# Mutating a nanobody against a Nitrobacteraceae nucleotidyl transferase domain protein

The target is a polymerase nucleotidyl transferase domain-containing protein from Nitrobacteraceae.

Target sequence: MNSPDALAILRRSEPALRERGVLHAALFGSVARGENHSGSDVDIMVEIDPEARITIYDYVELKEYIANLFEGPVDVVNREGLKSYVAPAATADAVYAF

Starting nanobody, numbered sequentially along the chain: DVQLVESGGGSVQAGGSLRLSCAASGKTYGFVAMGWFRQAPGKEREGVAAGRRLRGSTYYADSVKGRFTVSLDNAENTVYLQMNSLKPEDTALYYCAATDGGVEDVLEPEEYDYWGQGTQVTVSS

Modelled complex:
Amino acid sequence: MNSPDALAILRRSEPALRERGVLHAALFGSVARGENHSGSDVDIMVEIDPEARITIYDYVELKEYIANLFEGPVDVVNREGLKSYVAPAATADAVYAF
Amino acid sequence: DVQLVESGGGSVQAGGSLRLSCAASGKTYGFVAMGWFRQAPGKEREGVAAGRRLRGSTYYADSVKGRFTVSLDNAENTVYLQMNSLKPEDTALYYCAATDGGVEDVLEPEEYDYWGQGTQVTVSS
Repeated sequence: MNSPDALAILRRSEPALRERGVLHAALFGSVARGENHSGSDVDIMVEIDPEARITIYDYVELKEYIANLFEGPVDVVNREGLKSYVAPAATADAVYAF
Repeated sequence: DVQLVESGGGSVQAGGSLRLSCAASGKTYGFVAMGWFRQAPGKEREGVAAGRRLRGSTYYADSVKGRFTVSLDNAENTVYLQMNSLKPEDTALYYCAATDGGVEDVLEPEEYDYWGQGTQVTVSS
């Protein structure tokens, strides 16, 4: 799946994702860089609304909801959970859907 | 397959109470909103009471405010409707509905993807 197609899925899902506590969603990794191949995961970064107070269970359900939006393998990362030395590289690649 | 099963309907005299419940199954993730809708003979389906899963916000039609209470059990994918001070005009077929998508107006029937078969509530004067 290429970057424009993945972004379109995230963008039209914005209302549903916001209802599940997402403030912002972005592509990162090889798909965001345009370096993907047919077997590449779609790497998705989410920024969670701290006022939503989502539980670990809510987050697992969010990941499953996002995975069901795509036909191929998806990896979902919580932006706030990235270690400080990893976060700059991941965010430098990010292409925000919203 | 998603299934919504309502229960708790029946007949009651005006001023009485009923409690409806609706359990949802068939998904690995929960719904973002669940609610109750009703349809009387010859009328269009209308929103009665609904709730959002996150933050626990509840919404009511003006005609039922102060009499009805909706509550959601987040862990069970279950919605309840406590109906107090029932009136003959509350007589209708009551439907449970749910959605896992975005929802702007939780009392708008078109916002909901999944529907139960309905349970009859009859209030006699």

All structures and binding effects here are computed predictions, and none has been measured.

## Design 1

The nanobody gets aspartate in place of Tyr29, phenylalanine in place of Leu54, and tryptophan in place of both Asp100 and Gly102. Predicted binding is about the same, so the starting design remains the current lead.

The pose, however, is different. Tyr29 lay against target Glu61, Glu64, Tyr65 and Asn68, whereas Asp29 finds no lasting partner. Phe54 moves to target Lys63, Glu64 and Ala67, Trp100 meets target Lys83, and Trp102 reaches a largely hydrophobic target patch including Phe28, Val77, Leu82 and Val86.

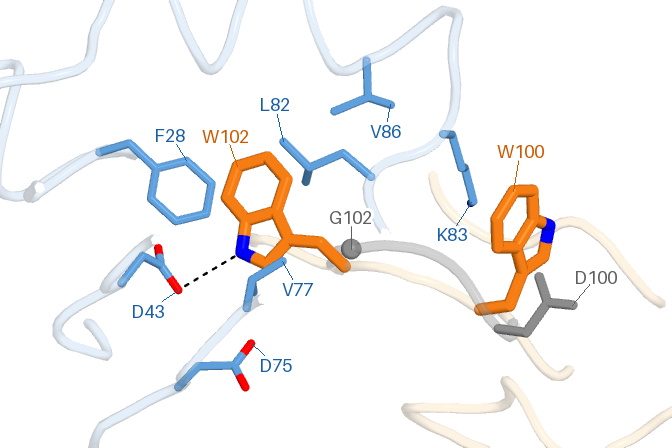
Tryptophan in place of Asp100 and Gly102 near target Phe28, Asp43 and Lys83, with the old binder overlaid on the new pose (old side chains gray, new ones orange, target residues blue). Throughout, dashed lines are the polar contacts of just the one model drawn; the text goes by what most predictions agree on, which may be fewer bonds.

## Design 2

With tryptophan in place of Gly30 and phenylalanine in place of Leu54, predicted binding is far weaker.

In the current lead, the Gly30 backbone hydrogen-bonds to target Arg20 and Glu61, while Leu54 rests on target Arg20 and Ile54. The mutant cannot be placed reliably, and neither mutation can be blamed individually.

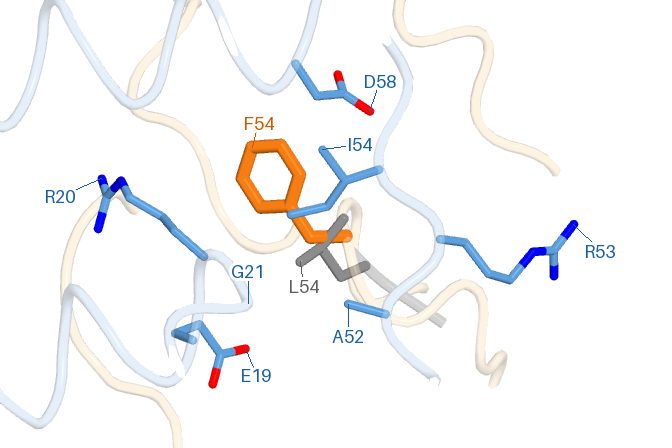
Phenylalanine in place of Leu54, with target Arg20, Ile54 and Asp58.

## Design 3

Tyrosine in place of Gly56 plus proline in place of Gly102 is predicted to diminish binding greatly.

Gly56 had no stable contact, and Gly102 only grazed target Pro15, Ala16 and Glu19. Replacing glycines restricts a backbone, but no dependable pose emerges to show whether that matters here.

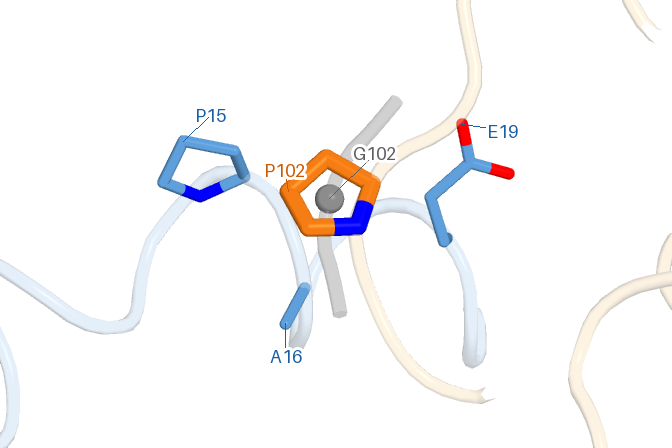
Proline in place of Gly102, with target Pro15, Ala16 and Glu19.

## Design 4

This design pairs tryptophan in place of Gly30 with proline in place of Gly102, and it badly underperforms in silico.

Both glycines sat by the target helix carrying Glu19 and Arg20. The mutant's binding geometry is uncertain, so contacts cannot explain the drop.

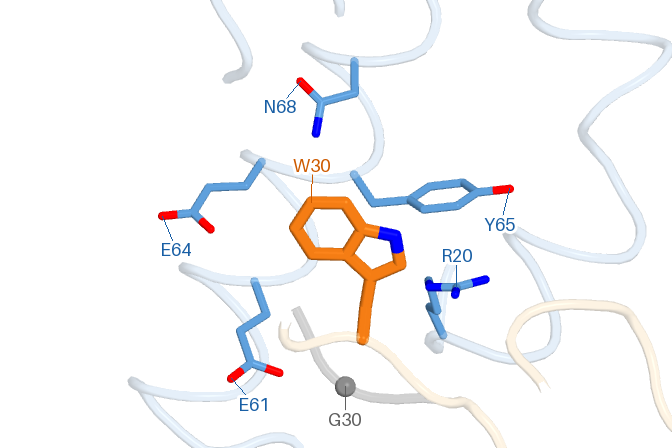
Tryptophan in place of Gly30, with target Arg20, Glu61 and Tyr65.

## Design 5

The mutations are glycine in place of Tyr29, asparagine in place of Gly101, and lysine in place of both Arg55 and Val103. Predicted binding is much weaker.

Glycine removes the ring that covered the target helix around Tyr65, and lysine replaces the arginine that paired with target Asp49. Gly101 and Val103 made only glancing contacts. With no convincing pose, the cause stays unresolved.

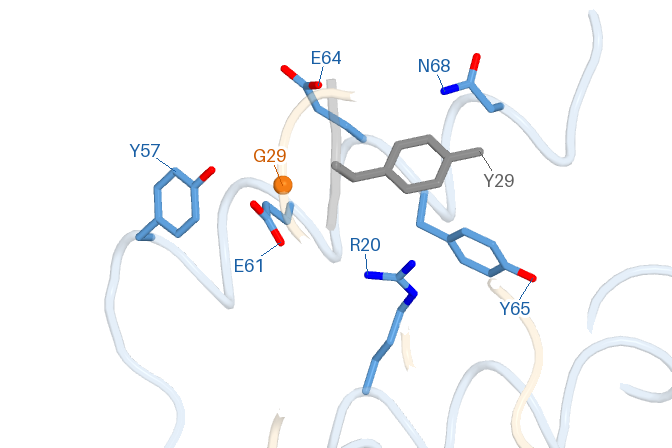
Glycine in place of Tyr29, overlaid on the earlier pose near target Glu61, Glu64, Tyr65 and Asn68.

## Design 6

On its own, tryptophan in place of Gly102 is predicted to diminish binding sharply.

Gly102 skimmed target Pro15, Ala16 and Glu19, where an indole may not fit. No reliable pose results, which suggests that the alternative arrangement in design 1 needs at least one of its other mutations.

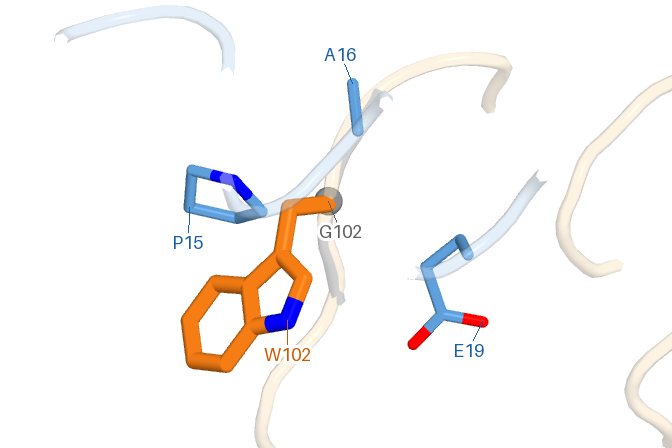
Tryptophan in place of Gly102, overlaid on the earlier pose beside target Pro15, Ala16 and Glu19.

## Design 7

Proline in place of Val103 underperforms in silico by a wide margin, leaving the starting design as the current lead.

Val103 only brushed target Glu19, yet the mutant has no trustworthy pose. Proline lacks a backbone NH and constrains the loop, so the backbone may be what counts at this CDR3 position.

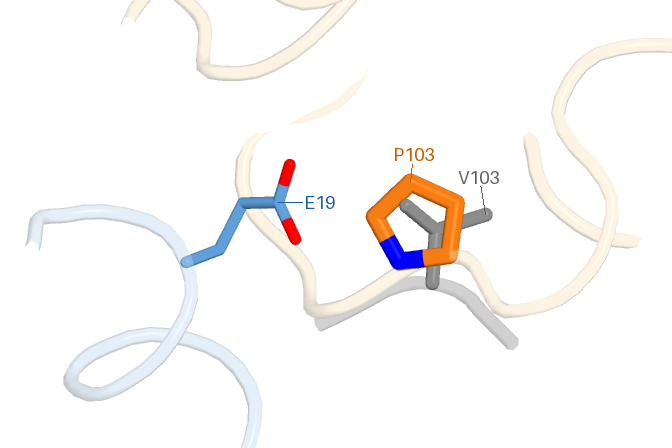
Proline in place of Val103, with target Glu19.

## Design 8

Here the nanobody takes phenylalanine in place of both Leu54 and Arg55, tyrosine in place of Gly56, and proline in place of Gly102. Predicted binding is stronger, and this design becomes the current lead.

In CDR2, Phe54 keeps leucine's contacts with target Arg20 and Ile54, adds target Asp58, and forms a backbone-to-backbone hydrogen bond with target Arg53. Phe55 trades the salt bridge to target Asp49 for packing across target loop residues Gly21, Asp49, Glu51 and Ala52. Tyr56 reaches target Arg53 and hydrogen-bonds to target Asp58, while Pro102 hardly touches the target.

Elsewhere, binder Asn74 and Ala75 engage target Asp58 and Tyr57, respectively. Binder Arg53 loses its salt bridge to target Asp58 but escapes the like charge of target Arg20.

Broad aromatic packing plausibly helps, though no mutation is isolated. Phe54, Tyr56 and Pro102 all appeared in designs that fared far worse, so context matters.

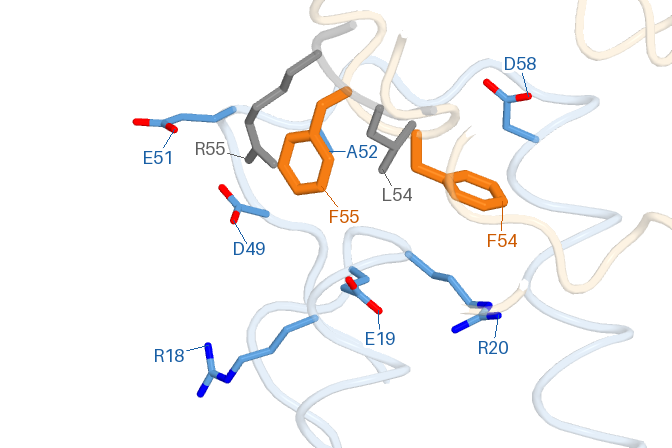
Phenylalanine in place of Leu54 and Arg55, with target Arg20, Asp49, Glu51, Ala52 and Asp58.

## Design 9

Tryptophan in place of Gly30 makes predicted binding weaker than that of the current lead.

Trp30 keeps the backbone hydrogen bond to target Arg20 and settles against target Tyr65, but binder Tyr29 loses that same tyrosine. The neighboring rings may compete for one surface. Binder Asn74 and Ala75 also lose their packing.

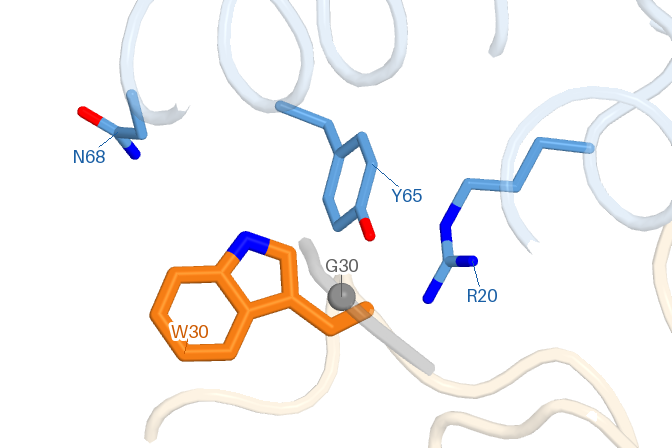
Tryptophan in place of Gly30, beside target Arg20, Tyr65 and Asn68.

## Design 10

Asparagine in place of Tyr29, glutamate in place of Gly30, isoleucine in place of Phe54 and tyrosine in place of Val103 together give far weaker predicted binding.

The design removes rings that packed against the target in both CDR1 and CDR2, and adds negative charge near target Glu61. It also alters Val103, whose backbone bonds to target Glu19. Any of these could contribute, and there is no credible pose to distinguish them.

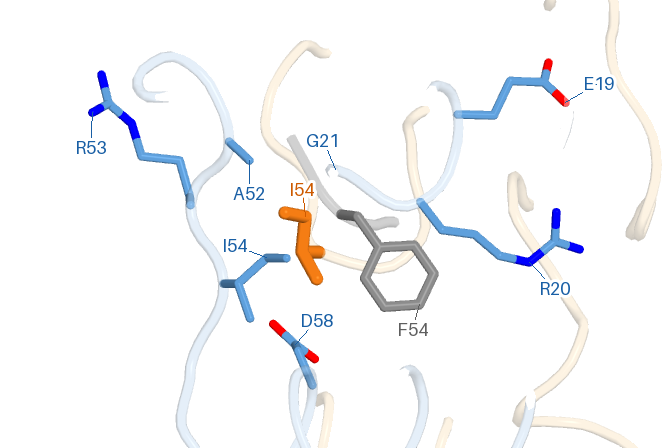
Isoleucine in place of Phe54, overlaid on the earlier pose near target Arg20, Ile54 and Asp58.

## Design 11

Combining tryptophan in place of Gly30 with leucine in place of Phe31 is predicted to diminish binding severely.

Trp30 again takes target Tyr65 from binder Tyr29, and binder Tyr56 lets go of target Asp58. The loss exceeds that of design 9, implicating Leu31. Since neither residue at position 31 steadily touches the target, Phe31 may be supporting the shape of CDR1.

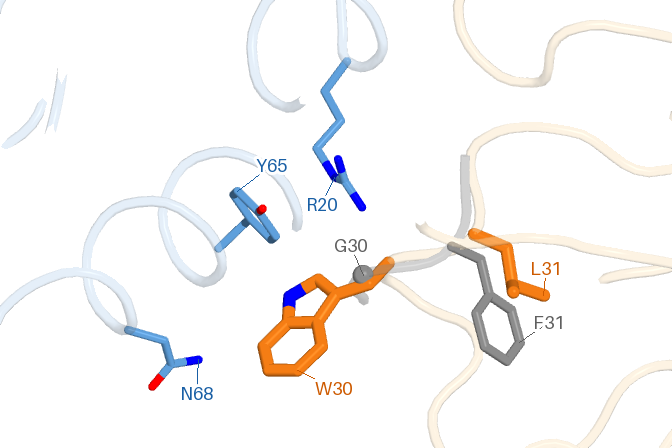
Tryptophan in place of Gly30 and leucine in place of Phe31, with target Arg20, Tyr65 and Asn68.

## Design 12

With arginine in place of Tyr29 and tryptophan in place of Gly30, the design outperforms the current lead in silico. Both mutations are carried forward.

Arg29 exchanges tyrosine's broad packing and its hydrogen bond to target Asn68 for a salt bridge with target Glu64. Trp30 covers target Tyr65 and retains the backbone bond to target Arg20. The gain comes despite binder Tyr56 and Asn74 losing their hydrogen bonds to target Asp58.

Only Arg29 separates this from design 9. A reasonable reading is that the neighbors now divide the work, with arginine addressing the helix's negative charge and tryptophan its aromatic ring.

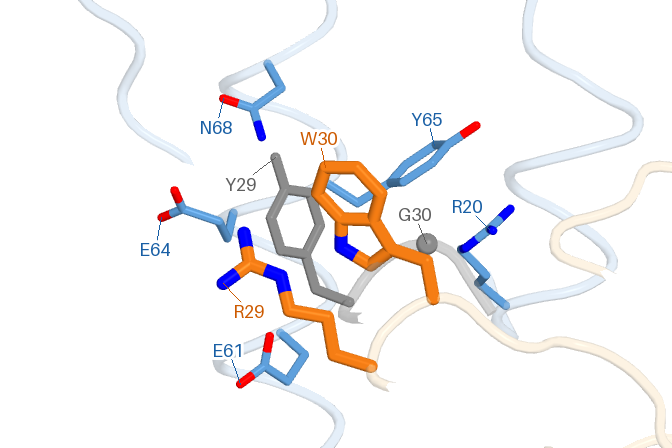
Arginine in place of Tyr29 and tryptophan in place of Gly30, with target Arg20, Glu64 and Tyr65.

## Design 13

Isoleucine in place of Phe55 leaves predicted binding much weaker.

Phe55 spread across target Glu19, Gly21, Asp49, Glu51 and Ala52, and without it no well-defined pose appears. Hydrophobicity alone seems insufficient. Phenylalanine and the original arginine both offer reach and a flat group, which branched isoleucine lacks.

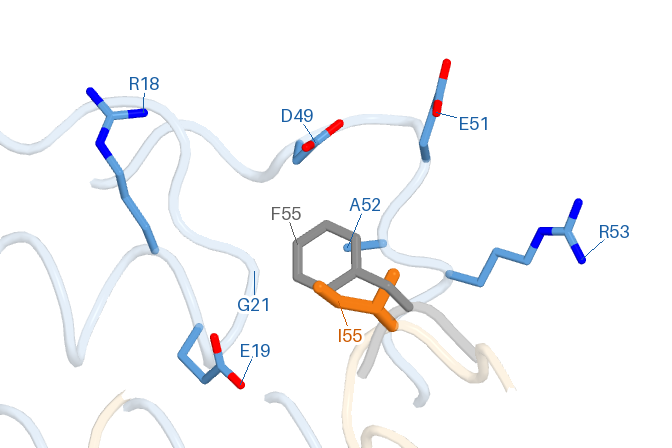
Isoleucine in place of Phe55, with target Gly21, Asp49, Glu51 and Ala52.

## Design 14

Glutamine in place of Arg29 is predicted to diminish binding.

The salt bridge to target Glu64 disappears, and Gln29 merely grazes target Glu61. Binder Val103 also loses its backbone bond to target Glu19. A neutral amide apparently supplies neither arginine's charge pairing nor tyrosine's packing.

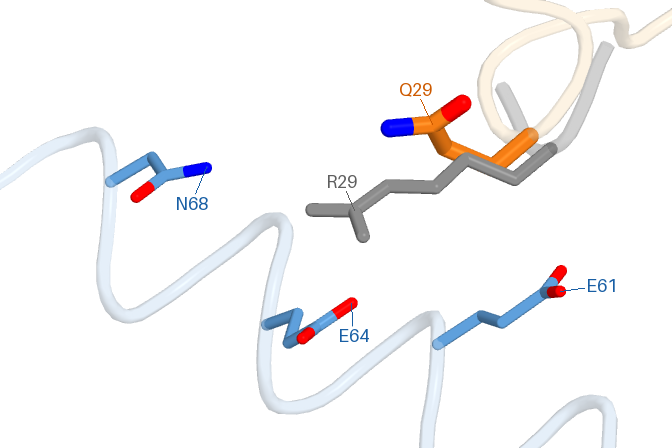
Glutamine in place of Arg29, with target Glu61, Glu64 and Asn68.

## Design 15

This design has tryptophan in place of Arg29, serine in place of Asp100, and tyrosine in place of both Phe54 and Gly101. It underperforms heavily in silico.

Tryptophan cannot form the salt bridge to target Glu64, and Tyr54 adds a hydroxyl where phenylalanine nestled against target Arg20 and Ile54. Asp100 bonded to target Arg20 through its backbone, and Gly101 scarcely met the target. The pose is too uncertain to assign a cause.

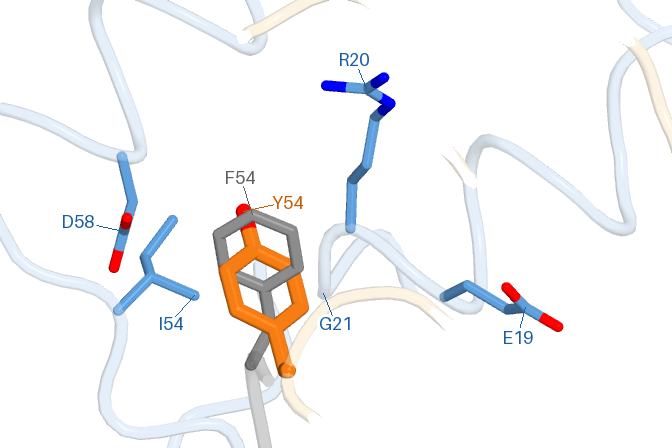
Tyrosine in place of Phe54, overlaid on the earlier pose near target Arg20, Ile54 and Asp58.

## Design 16

With glutamate in place of Trp30, predicted binding is far weaker.

The backbone hydrogen bond to target Arg20 survives, but the packing against target Tyr65 is gone. Losing the indole probably hurts, and repulsion from nearby target Glu61 and Glu64 may add to the cost.

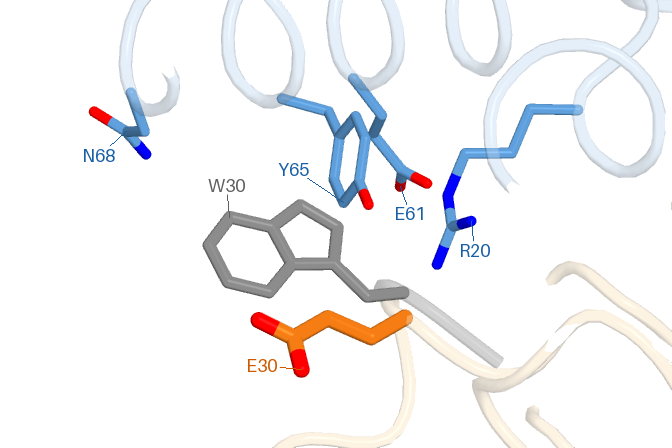
Glutamate in place of Trp30, with target Arg20, Glu61 and Tyr65.

## Design 17

Glutamine in place of Arg29 together with histidine in place of Tyr56 is predicted to diminish binding greatly.

Gln29 again forfeits the salt bridge. His56 stays against target Arg53 and adds hydrogen bonds to its backbone and to target Asp58, yet the result is worse than design 14. Histidine's own contacts don't explain this, although binder Phe55 does lose contact with target Asp49.

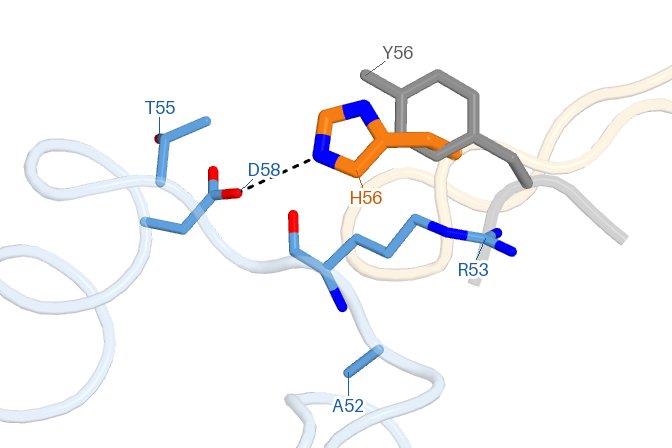
Histidine in place of Tyr56, with target Arg53 and Asp58.

## Design 18

Tyrosine in place of Asp100 and serine in place of Val103 leave predicted binding essentially unchanged, so design 12 stays the current lead.

Before and after, binder positions 100 and 103 use their backbones to hydrogen-bond to target Arg20 and Glu19, respectively. That probably explains the tolerance for different side chains, and it fits proline's poor result in design 7.

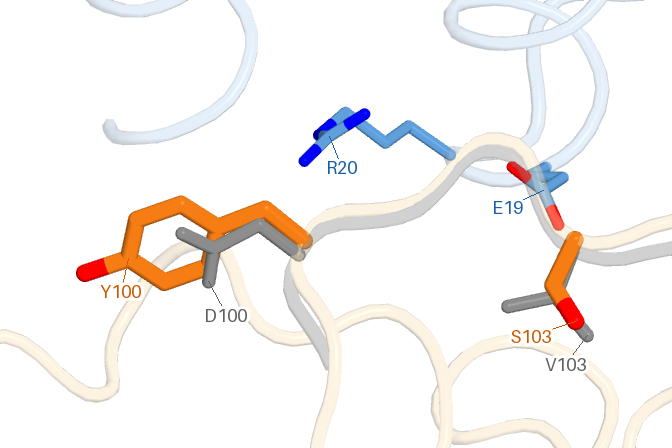
Tyrosine in place of Asp100 and serine in place of Val103, with target Glu19 and Arg20.

## Design 19

Glutamate in place of Asp100 is predicted to boost binding, and the mutation is kept.

Glu100 makes the same backbone bond to target Arg20, while binder Pro102 gains packing against target Ala16. The longer side chain may subtly reposition CDR3, but its direct contacts don't account for the gain.

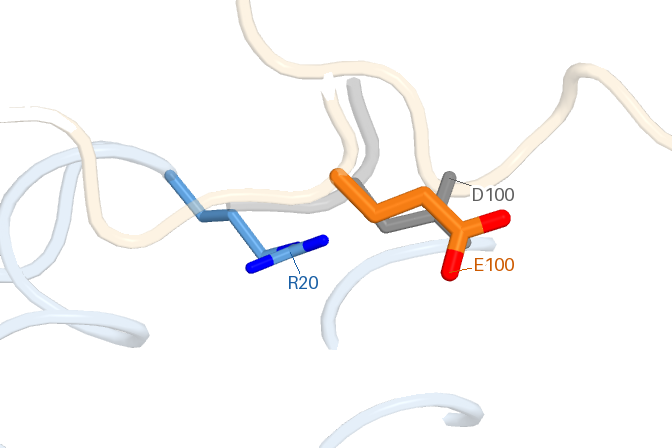
Glutamate in place of Asp100, with target Arg20.

## What this target wants from a binder

Design 19 is the best overall, with far stronger predicted binding than the start and a confidently modelled interface. It carries the new residues Arg29, Trp30, Phe54, Phe55, Tyr56, Glu100 and Pro102.

Final sequence: DVQLVESGGGSVQAGGSLRLSCAASGKTRWFVAMGWFRQAPGKEREGVAAGRRFFYSTYYADSVKGRFTVSLDNAENTVYLQMNSLKPEDTALYYCAATEGPVEDVLEPEEYDYWGQGTQVTVSS

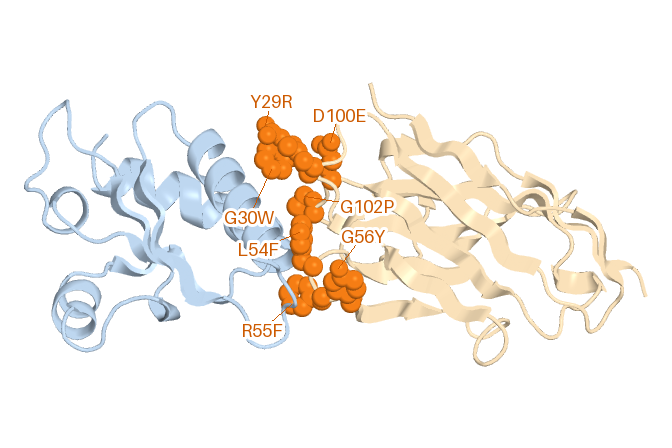
The whole final complex, with the target pale blue, the binder pale orange and side chains that differ from the start as orange spheres.

In CDR1, the predictions favor a positive charge at position 29, which in the final complex pairs with target Glu61 and Glu64. Beside it they favor tryptophan at 30 against target Tyr65, with Phe31 retained.

In CDR2, they favor an aromatic run: Phe54 against target Arg20 and Ile54, Phe55 across the target loop around Asp49, and Tyr56 on target Arg53. Binder Val32, resting on target Glu19 and Arg20, and binder Arg52, salt-bridged to target Glu19, also carry the interface but were never varied.

CDR3 holds target Glu19 and Arg20 through its backbone, so its side chains have some latitude. Glutamate is preferred at 100, and Pro102 fits against target Pro15 and Ala16.

The predictions disfavor glutamine at 29, Tyr29 next to Trp30, glutamate at 30, leucine at 31, isoleucine at 55 and histidine at 56. Tryptophan at 102 and proline at 103 are also best avoided as lone mutations. Combinations deserve their own evaluation, because a residue that diminishes predicted binding beside one neighbor can belong to a better design beside another.